The starting design is an 89-residue minibinder modelled against endoribonuclease YbeY from an unclassified Candidatus Dependentiae bacterium.

Target: MQKVKKKDMAVLIKNKQRKVVIENDYLKKNIQKVLAYLEYPNYDIGLWITTNATIRKYNKQYRERDKATSILSFSFHPKLKPGKKIRPKTDADKNLGDLIISAEFIKKDAPNWNQTFNERLNATIVHGICHLLGYTHKSDQAFGKMQKKERELLALL

Starting design: DDDDDEEELEKLAKEIVKELKAKKKELRELFEDDDDDDDDDDEEIDKFIKLIFSIRVLKNILDNVLSNLGGDDDDDDDVDVKFTIIYDD

The two are predicted to dock like this:
Amino acid sequence: MQKVKKKDMAVLIKNKQRKVVIENDYLKKNIQKVLAYLEYPNYDIGLWITTNATIRKYNKQYRERDKATSILSFSFHPKLKPGKKIRPKTDADKNLGDLIISAEFIKKDAPNWNQTFNERLNATIVHGICHLLGYTHKSDQAFGKMQKKERELLALL
Amino acid sequence: DDDDDEEELEKLAKEIVKELKAKKKELRELFEDDDDDDDDDDEEIDKFIKLIFSIRVLKNILDNVLSNLGGDDDDDDDVDVKFTIIYDD
């Protein structure tokens, strides 16, 4: 029996690493909860899960920082300000953007936060989504706004 | 000739929307590719990032075109595309 694929392929996950076990369906469901809460349930978001070596390469290339990181985010609406709602002009605007994460970085980093891998993964994804929505941590005020939004979203998970 | 210019801008906007739809379809297909190469696949991620940048260039052009159709002449935000990249230390 063949399932008919739904048009709601808004959350796309590609796992290109095998060092850390990733439960794709659980992760996809969590992201969908966050997007539904944000009132963007049908917006596209892409997530690539890779290694420290690969994310370090792109962190060096695009941020000039030759080191691994937990996440790189690529906002589709780079001029969006915190708390502002996306006002799509076309169907193409129904997109938050894309995230690249290093699963092994997140796993290694989780004890530094006194968190499990899944807790650190969720926190990292929520952090990335906040950046896609225009939140930053450039100032104490901006950081406070971002932390508040992160706590709000993490409460859904 | 303002009428001809507006018609050309509308045609351009429609072409850009069509190209954006095509590139978003290509992006979705990268996520659906079942290439199970166990090695870290820099080539596939390179394609992914180039496609993201191409989409953002087209979106910026579209936003400029749409702004000009609306008669808004103070929209200089469309020239600069900022990439939000974070890392978690």
């Amino acid at each position: 029996m063949q399932k008919v694929k739904k048009k709601d392929m808004a959350v796309l996950i590609k796992n290109k690493q095998r060092k850390v076990v990733i439960e794709n369906d659980y992760l996809k469901k969590n992201i969908q909860k966050v997007l539904a809460y944000l009132e963007y349930p049908n917006y596209d978001i892409g997530l690539w899960i890779t290694t420290n070596a690969t994310i370090r390469k792109y962190n060096k290339q695009y941020r000039e920082r030759d080191k691994a990181t937990s996440i790189l985010s690529f906002s589709f609406h780079p001029k969006l300000k915190p708390g502002k709602k996306i006002r799509p002009k076309t169907d193409a605007d129904k997109n938050l953007g894309d995230l690249i994460i290093s699963a092994e970085f997140i796993k290694k980093d989780a004890p530094n936060w006194n968190q499990t891998f899944n807790e650190r993964l969720n926190a990292t994804i929520v952090h990335g989504i906040c950046h896609l929505l225009g939140y930053t941590h450039k100032s104490d005020q901006a950081f406070g706004k971002m932390q508040k939004k992160e706590r709000e979203l993490l409460a859904l998970l | 000739d303002d009428d001809d210019d507006e018609e050309e801008l509308e045609k351009l906007a429609k072409e850009i929307v069509k190209e954006l739809k095509a590139k978003k379809k290509e992006l979705r297909e990268l996520f659906e590719d079942d290439d199970d190469d166990d090695d870290d696949d820099d080539e596939e991620i390179d394609k992914f990032i180039k496609l993201i940048f191409s989409i953002r260039v087209l979106k910026n052009i579209l936003d400029n075109v749409l702004s000009n159709l609306g008669g808004d002449d103070d929209d200089d935000d469309d020239v600069d595309v900022k990439f939000t990249i974070i890392y978690d230390d």

The binder's first helix rests on the target strands around Leu12 and Trp48. Its second helix runs past the target's Tyr58, Tyr62, Ile100 and Phe76, and a short terminal strand lies near the target's Arg63 and His131. All structures and binding effects here are model predictions, not experimental findings. Each variant is compared with the parent sequence, the best design up to that point.

## Positions 59 and 86

Binder Lys59 packs on target Phe76 and forms a salt bridge with Asp93, while binder Ile86 touches target Ile71, His127 and His131. What do Lys59 to Phe and Ile86 to Pro do to predicted affinity?

They lower it. Phe59 keeps the packing but cannot form the salt bridge, and Pro86 sits elsewhere, by target Tyr62, Arg63 and Leu72 through Phe74. Either change could be responsible.

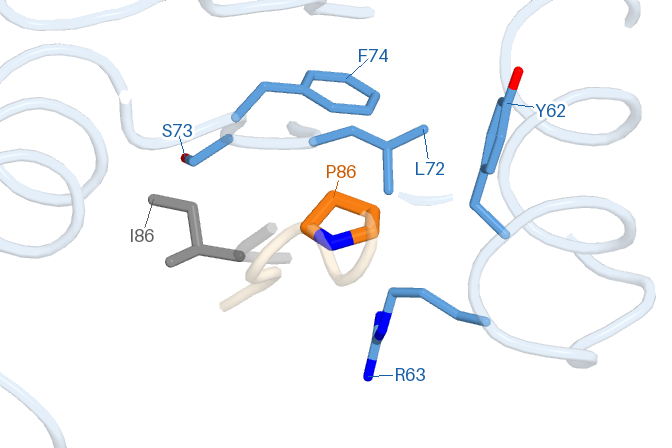
Ile86 to Pro near target Tyr62, Arg63 and Phe74, with the old binder laid onto the new pose, the old side chain gray, the new orange and target residues blue. The close-ups each come from a single predicted structure, whose polar contacts are dashed; a bond that most other predictions lack is treated as absent in the text.

## Position 28

Binder Arg28 packs on target Leu12. Does Arg28 to Gln leave the target bound more firmly in the model?

No, about as firmly. Gln28 only grazes target Lys7 and Leu12, suggesting that the arginine's packing contributes little.

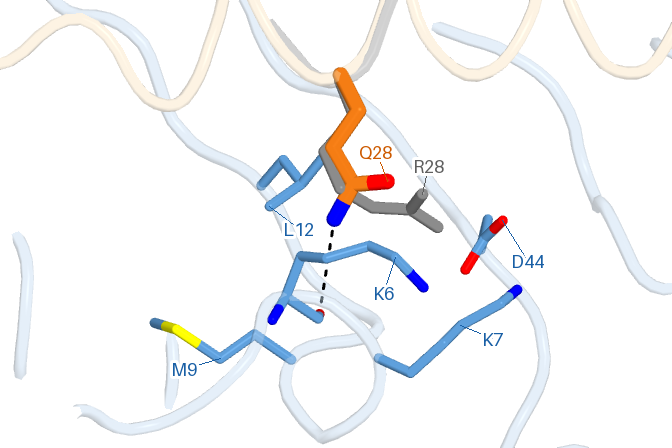
Arg28 to Gln near target Lys7, Met9 and Leu12.

## Position 49

Binder Ile49 packs on target Tyr58, Tyr62 and Ile100. If built, would the Ile49 to Val variant be expected to outbind the parent sequence?

Probably not; they would be even. Valine loses Ile100 but still touches both tyrosines, which is apparently enough.

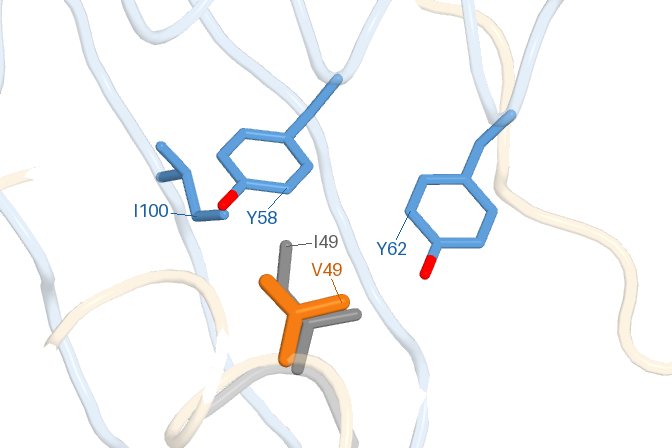
Ile49 to Val with target Tyr58, Tyr62 and Ile100.

## Positions 30 and 32

Binder Leu30 brushes target Lys14 and Trp48, and binder Glu32 has no lasting contact. Are Leu30 to Tyr and Glu32 to Lys harmful or helpful to the modelled complex?

Neither; they are roughly neutral. Tyr30 packs on target Trp48 and makes a backbone hydrogen bond with Lys14, while Lys32 stays free. Binder Phe31 loses Trp48, so one contact may simply replace another.

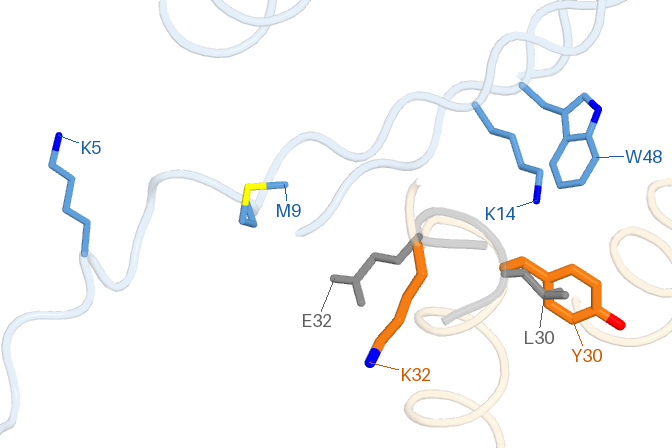
Leu30 to Tyr and Glu32 to Lys, with target Lys14 and Trp48.

## Position 85

Binder Ile85, in the terminal strand, packs on target Tyr62, Arg63 and Leu72. What does Ile85 to Lys do to predicted affinity?

It raises it, and this variant becomes the parent sequence. Lys85 pairs backbone to backbone with target Ser75, packs on Pro78 and hydrogen-bonds to that proline's backbone. Binder Arg56 gains a salt bridge with target Asp98. The strand sits differently, probably because lysine suits the old hydrophobic site less well and favors the new pairing.

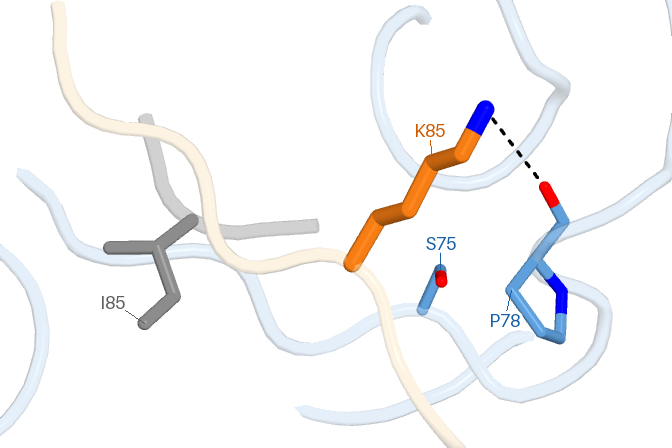
Ile85 to Lys with target Ser75 and Pro78, the old binder laid onto the new pose.

## Positions 44 and 87

Binder Glu44 forms salt bridges with target Lys14 and Lys16 and packs on Trp48. Binder Tyr87 now pairs with the backbone of target Ser73 and packs on Ser73 and His131. Do Glu44 to Val and Tyr87 to Leu give firmer predicted binding?

No, less firm. Val44 keeps only Trp48, and Leu87 only His131. Lost charge pairing and lost strand pairing are both plausible causes.

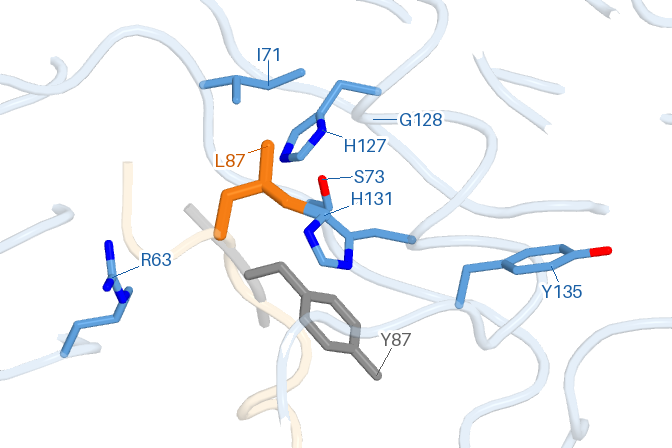
Tyr87 to Leu near target Ser73 and His131.

## Positions 36 and 53

Binder Asp36 just reaches target Arg18, and binder Phe53 packs on target Tyr62 and Phe74. Would a variant with Asp36 to Ser and Phe53 to Ala be expected to outbind the parent sequence?

Probably not; it would fall short. Ser36 grazes target Lys16, Ala53 has no stable contact, and binder Arg56 loses its salt bridge. The missing aromatic packing is the likelier cause, though it is not tested alone.

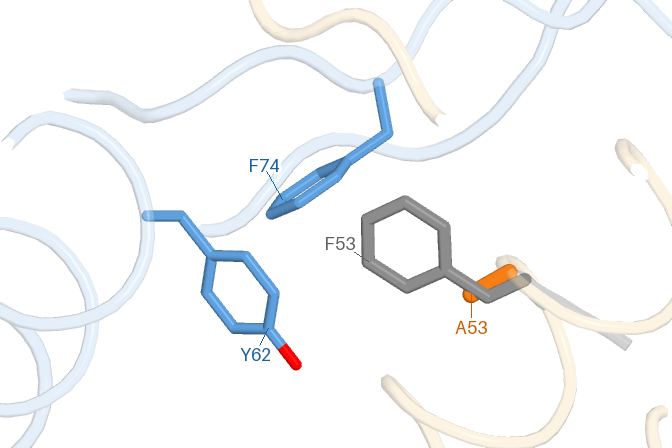
Phe53 to Ala with target Tyr62 and Phe74.

## Positions 24 and 48

Binder Lys24 forms a salt bridge with target Asp44, and binder Phe48 packs on target Trp48, Asp98 and Ile100. Are Lys24 to Trp and Phe48 to Val harmful or helpful to the modelled complex?

Harmful. Trp24 hydrogen-bonds to target Asp44 and touches Asn95, but carries no charge. Val48 reaches only target Trp48. Either the lost salt bridge or the thinner packing could explain the drop.

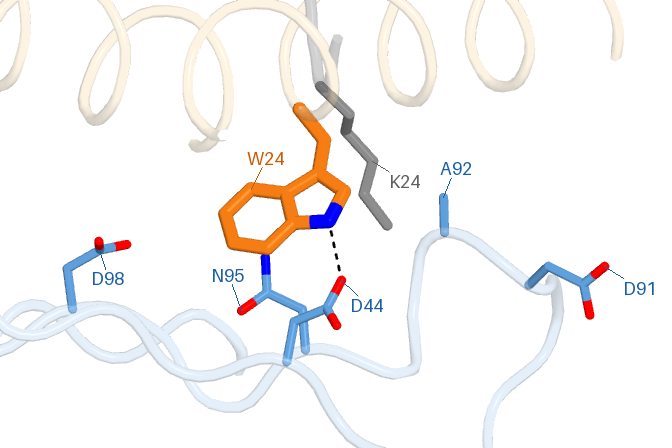
Lys24 to Trp near target Asp44 and Asn95.

## Positions 63 and 88

Binder Asp63 lies near the like-charged target Asp93. Binder Asp88 forms salt bridges with target Arg63 and Arg65, packs on Thr69 and makes a backbone hydrogen bond with His131. What do Asp63 to Asn and Asp88 to Ser do to predicted affinity?

They raise it, and both enter the parent sequence. Asn63 hydrogen-bonds to target Asp93 and packs on Lys89. Ser88 hydrogen-bonds to target Arg63 and keeps the His131 bond. Relief of charge repulsion is a plausible reason, but the two changes cannot be separated.

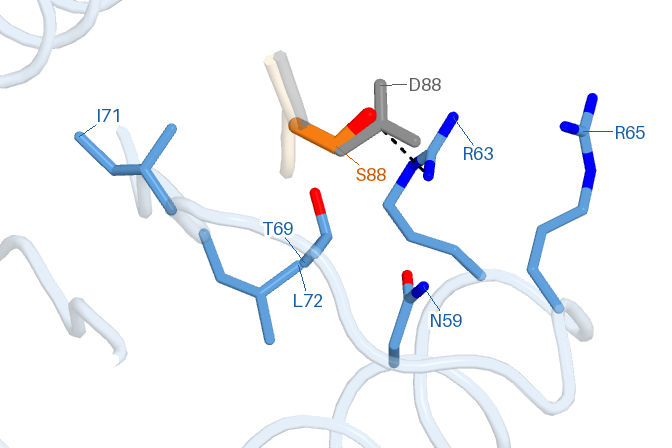
Asp88 to Ser near target Arg63, Arg65 and Thr69.

## Positions 86 and 88

Binder Ile86 now packs on target Tyr62, Arg63 and Phe74, and binder Ser88 bonds to target Arg63 and His131. Do Ile86 to Leu and Ser88 to Asp give firmer predicted binding?

No, far less firm. Neither new residue holds a contact. Aspartate engaged the target from position 88 earlier, so suspicion falls on leucine, whose different branching may unseat the strand.

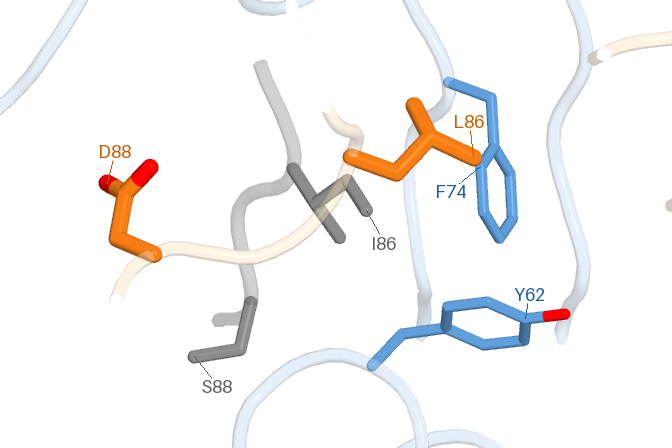
Ile86 to Leu and Ser88 to Asp with target Tyr62 and Phe74, the old binder laid onto the new pose.

## Positions 45 and 87

Binder Ile45 packs on target Trp48, Thr50 and Tyr58, and binder Tyr87 lies against target Ser73 and His131. Would a variant with Ile45 to Leu and Tyr87 to Leu be expected to outbind the parent sequence?

Probably not; it would fall far short. Leu45 trades target Thr50 for Ile100, Leu87 loses its contacts, and the binder shifts. Loss of the strand's anchor may contribute, as may the altered helix packing.

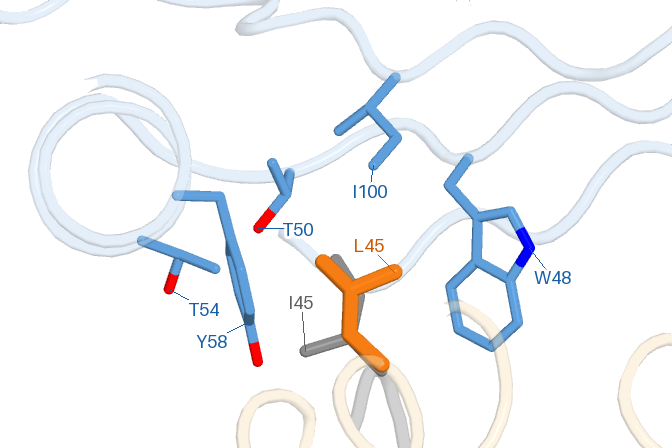
Ile45 to Leu among target Trp48, Thr50, Tyr58 and Ile100.

## Aromatics at 45 and 87

Binder Ile45 again starts against target Trp48, Thr50 and Tyr58, and binder Tyr87 against target Ser73 and His131. Are Ile45 to Phe and Tyr87 to Trp harmful or helpful to the modelled complex?

Harmful. Phe45 packs on target Trp48, Thr54, Tyr58 and Ile100, but Trp87 touches only Arg63 and loses the strand pairing. The binder shifts, perhaps to accommodate the larger rings.

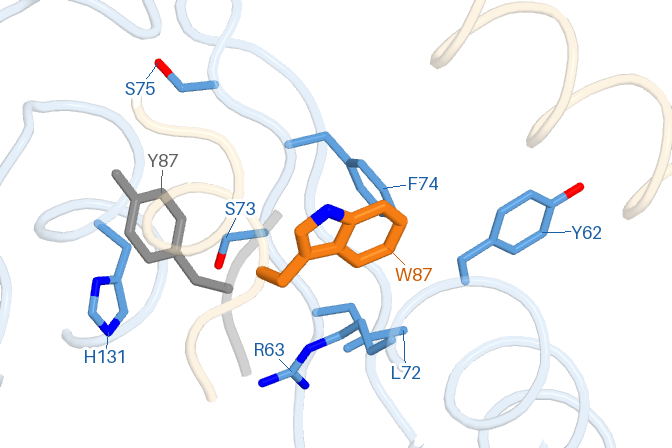
Tyr87 to Trp near target Arg63, Ser73 and His131.

## Position 59

Binder Lys59 hydrogen-bonds to the backbone of target Phe76 and packs on Phe76 and Asp93. What does Lys59 to Trp do to predicted affinity?

It lowers it sharply. Trp59 packs on target Phe76, Lys89 and Asp93, but the backbone bond disappears, as does binder Asn63's bond to Asp93. The site seems to favor a flexible, positive side chain, consistent with the earlier phenylalanine variant.

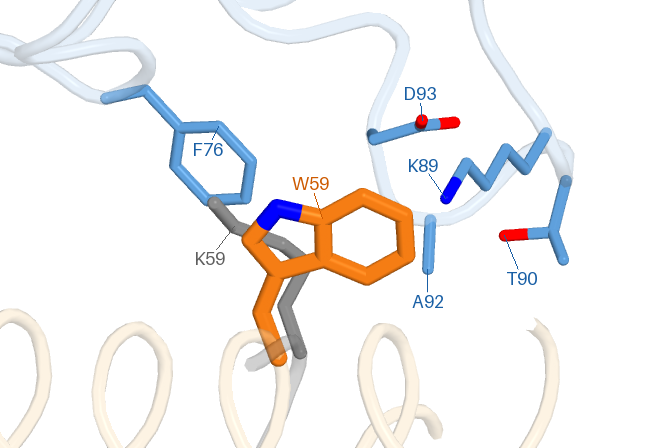
Lys59 to Trp with target Phe76, Lys89 and Asp93.

## Leucine at 45, serine at 87

Binder Ile45 still touches target Trp48, Thr50 and Tyr58, and binder Tyr87 target Ser73 and His131. Do Ile45 to Leu and Tyr87 to Ser give firmer predicted binding?

No, far less firm. Leu45 again swaps target Thr50 for Ile100. Ser87 keeps the backbone pairing and touches target His131, so pairing alone appears insufficient. The missing ring, the leucine or both could be responsible.

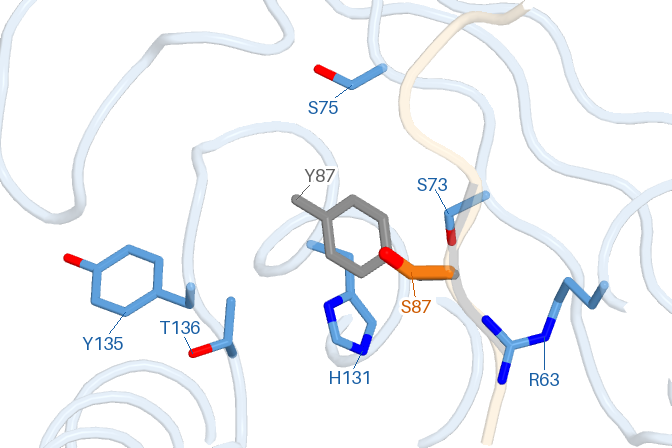
Tyr87 to Ser near target Ser73 and His131.

## Positions 44 and 77

Binder Glu44 forms a salt bridge with target Lys16 and packs on Trp48, while binder Asp77 has no lasting contact. Would a variant with Glu44 to Asp and Asp77 to Glu be expected to outbind the parent sequence?

Most likely, yes, and both changes are carried forward. Asp44 keeps the same partners and Glu77 remains free, so the contacts do not explain the gain.

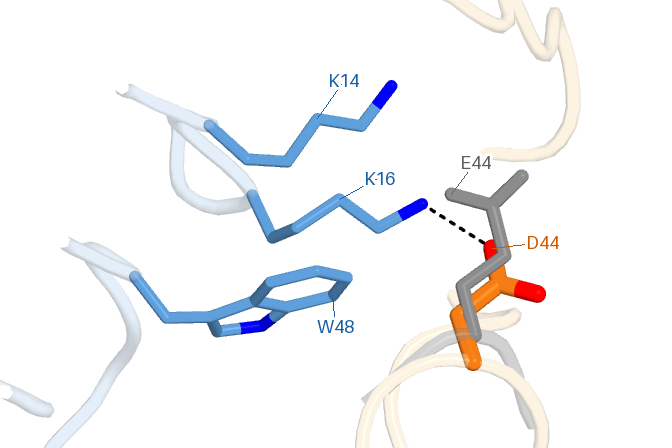
Glu44 to Asp with target Lys14, Lys16 and Trp48.

## Position 56

Binder Arg56 hydrogen-bonds to the backbone of target Phe74 and Ser75, packs on Phe76 and forms a salt bridge with Asp98. Is Arg56 to Asn harmful or helpful to the modelled complex?

Very harmful. Asn56 retains only the Phe76 packing. It probably lacks the reach and charge to link the target's backbone and Asp98.

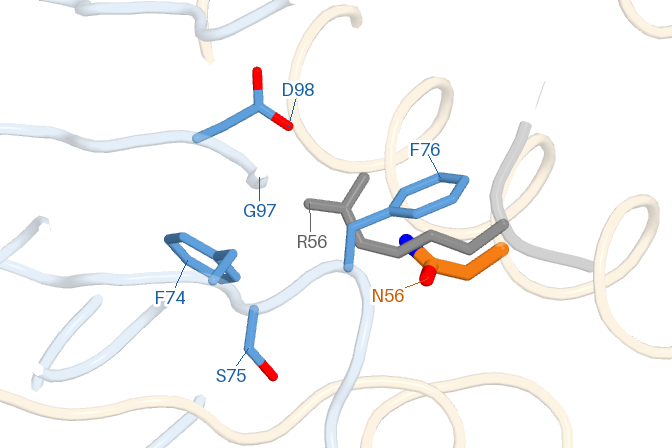
Arg56 to Asn near target Phe74, Ser75, Phe76 and Asp98.

## What the target wants

The best design carries Glu44 to Asp, Asp63 to Asn, Asp77 to Glu, Ile85 to Lys and Asp88 to Ser. It is predicted to bind far better than the start, with a confidently modelled interface.

Final design: DDDDDEEELEKLAKEIVKELKAKKKELRELFEDDDDDDDDDDEDIDKFIKLIFSIRVLKNILNNVLSNLGGDDDDDEDVDVKFTKIYSD

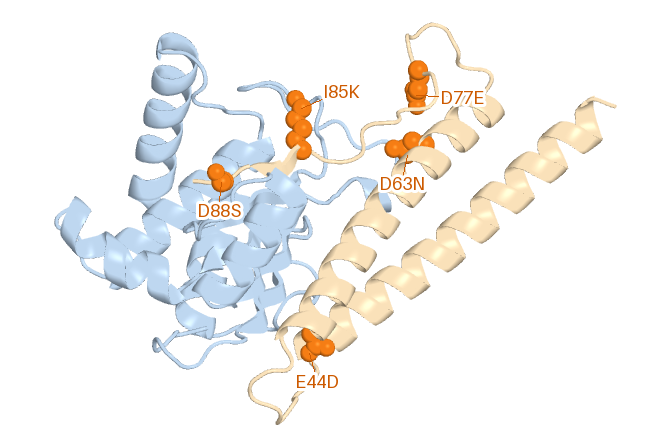
The final complex, with the target pale blue, the binder pale orange and side chains that differ from the start as orange spheres.

The predictions favor a second helix that lays hydrophobic side chains, here Ile45, Phe48, Ile49 and Phe53, across target Trp48, Tyr58, Tyr62, Phe74 and Ile100. Valine also serves at binder position 49, and positions 28, 30 and 32 tolerate the changes tried. The clearest preferences are for long, positive side chains: binder Arg56 facing target Asp98 and the nearby backbone, binder Lys59 by target Phe76 and Asp93, and binder Lys85 by target Ser75 and Pro78.

Evidence from paired changes is less certain. It favors keeping binder Ile86 and Tyr87 in the strand, an acid at 44 facing target Lys16, and neutral polar residues at 63 and 88. The predictions argue against shortening binder Arg56, putting an aromatic at 59, shrinking the phenylalanines at 48 and 53, replacing Ile45 together with Tyr87, or placing an acid beside target Asp93.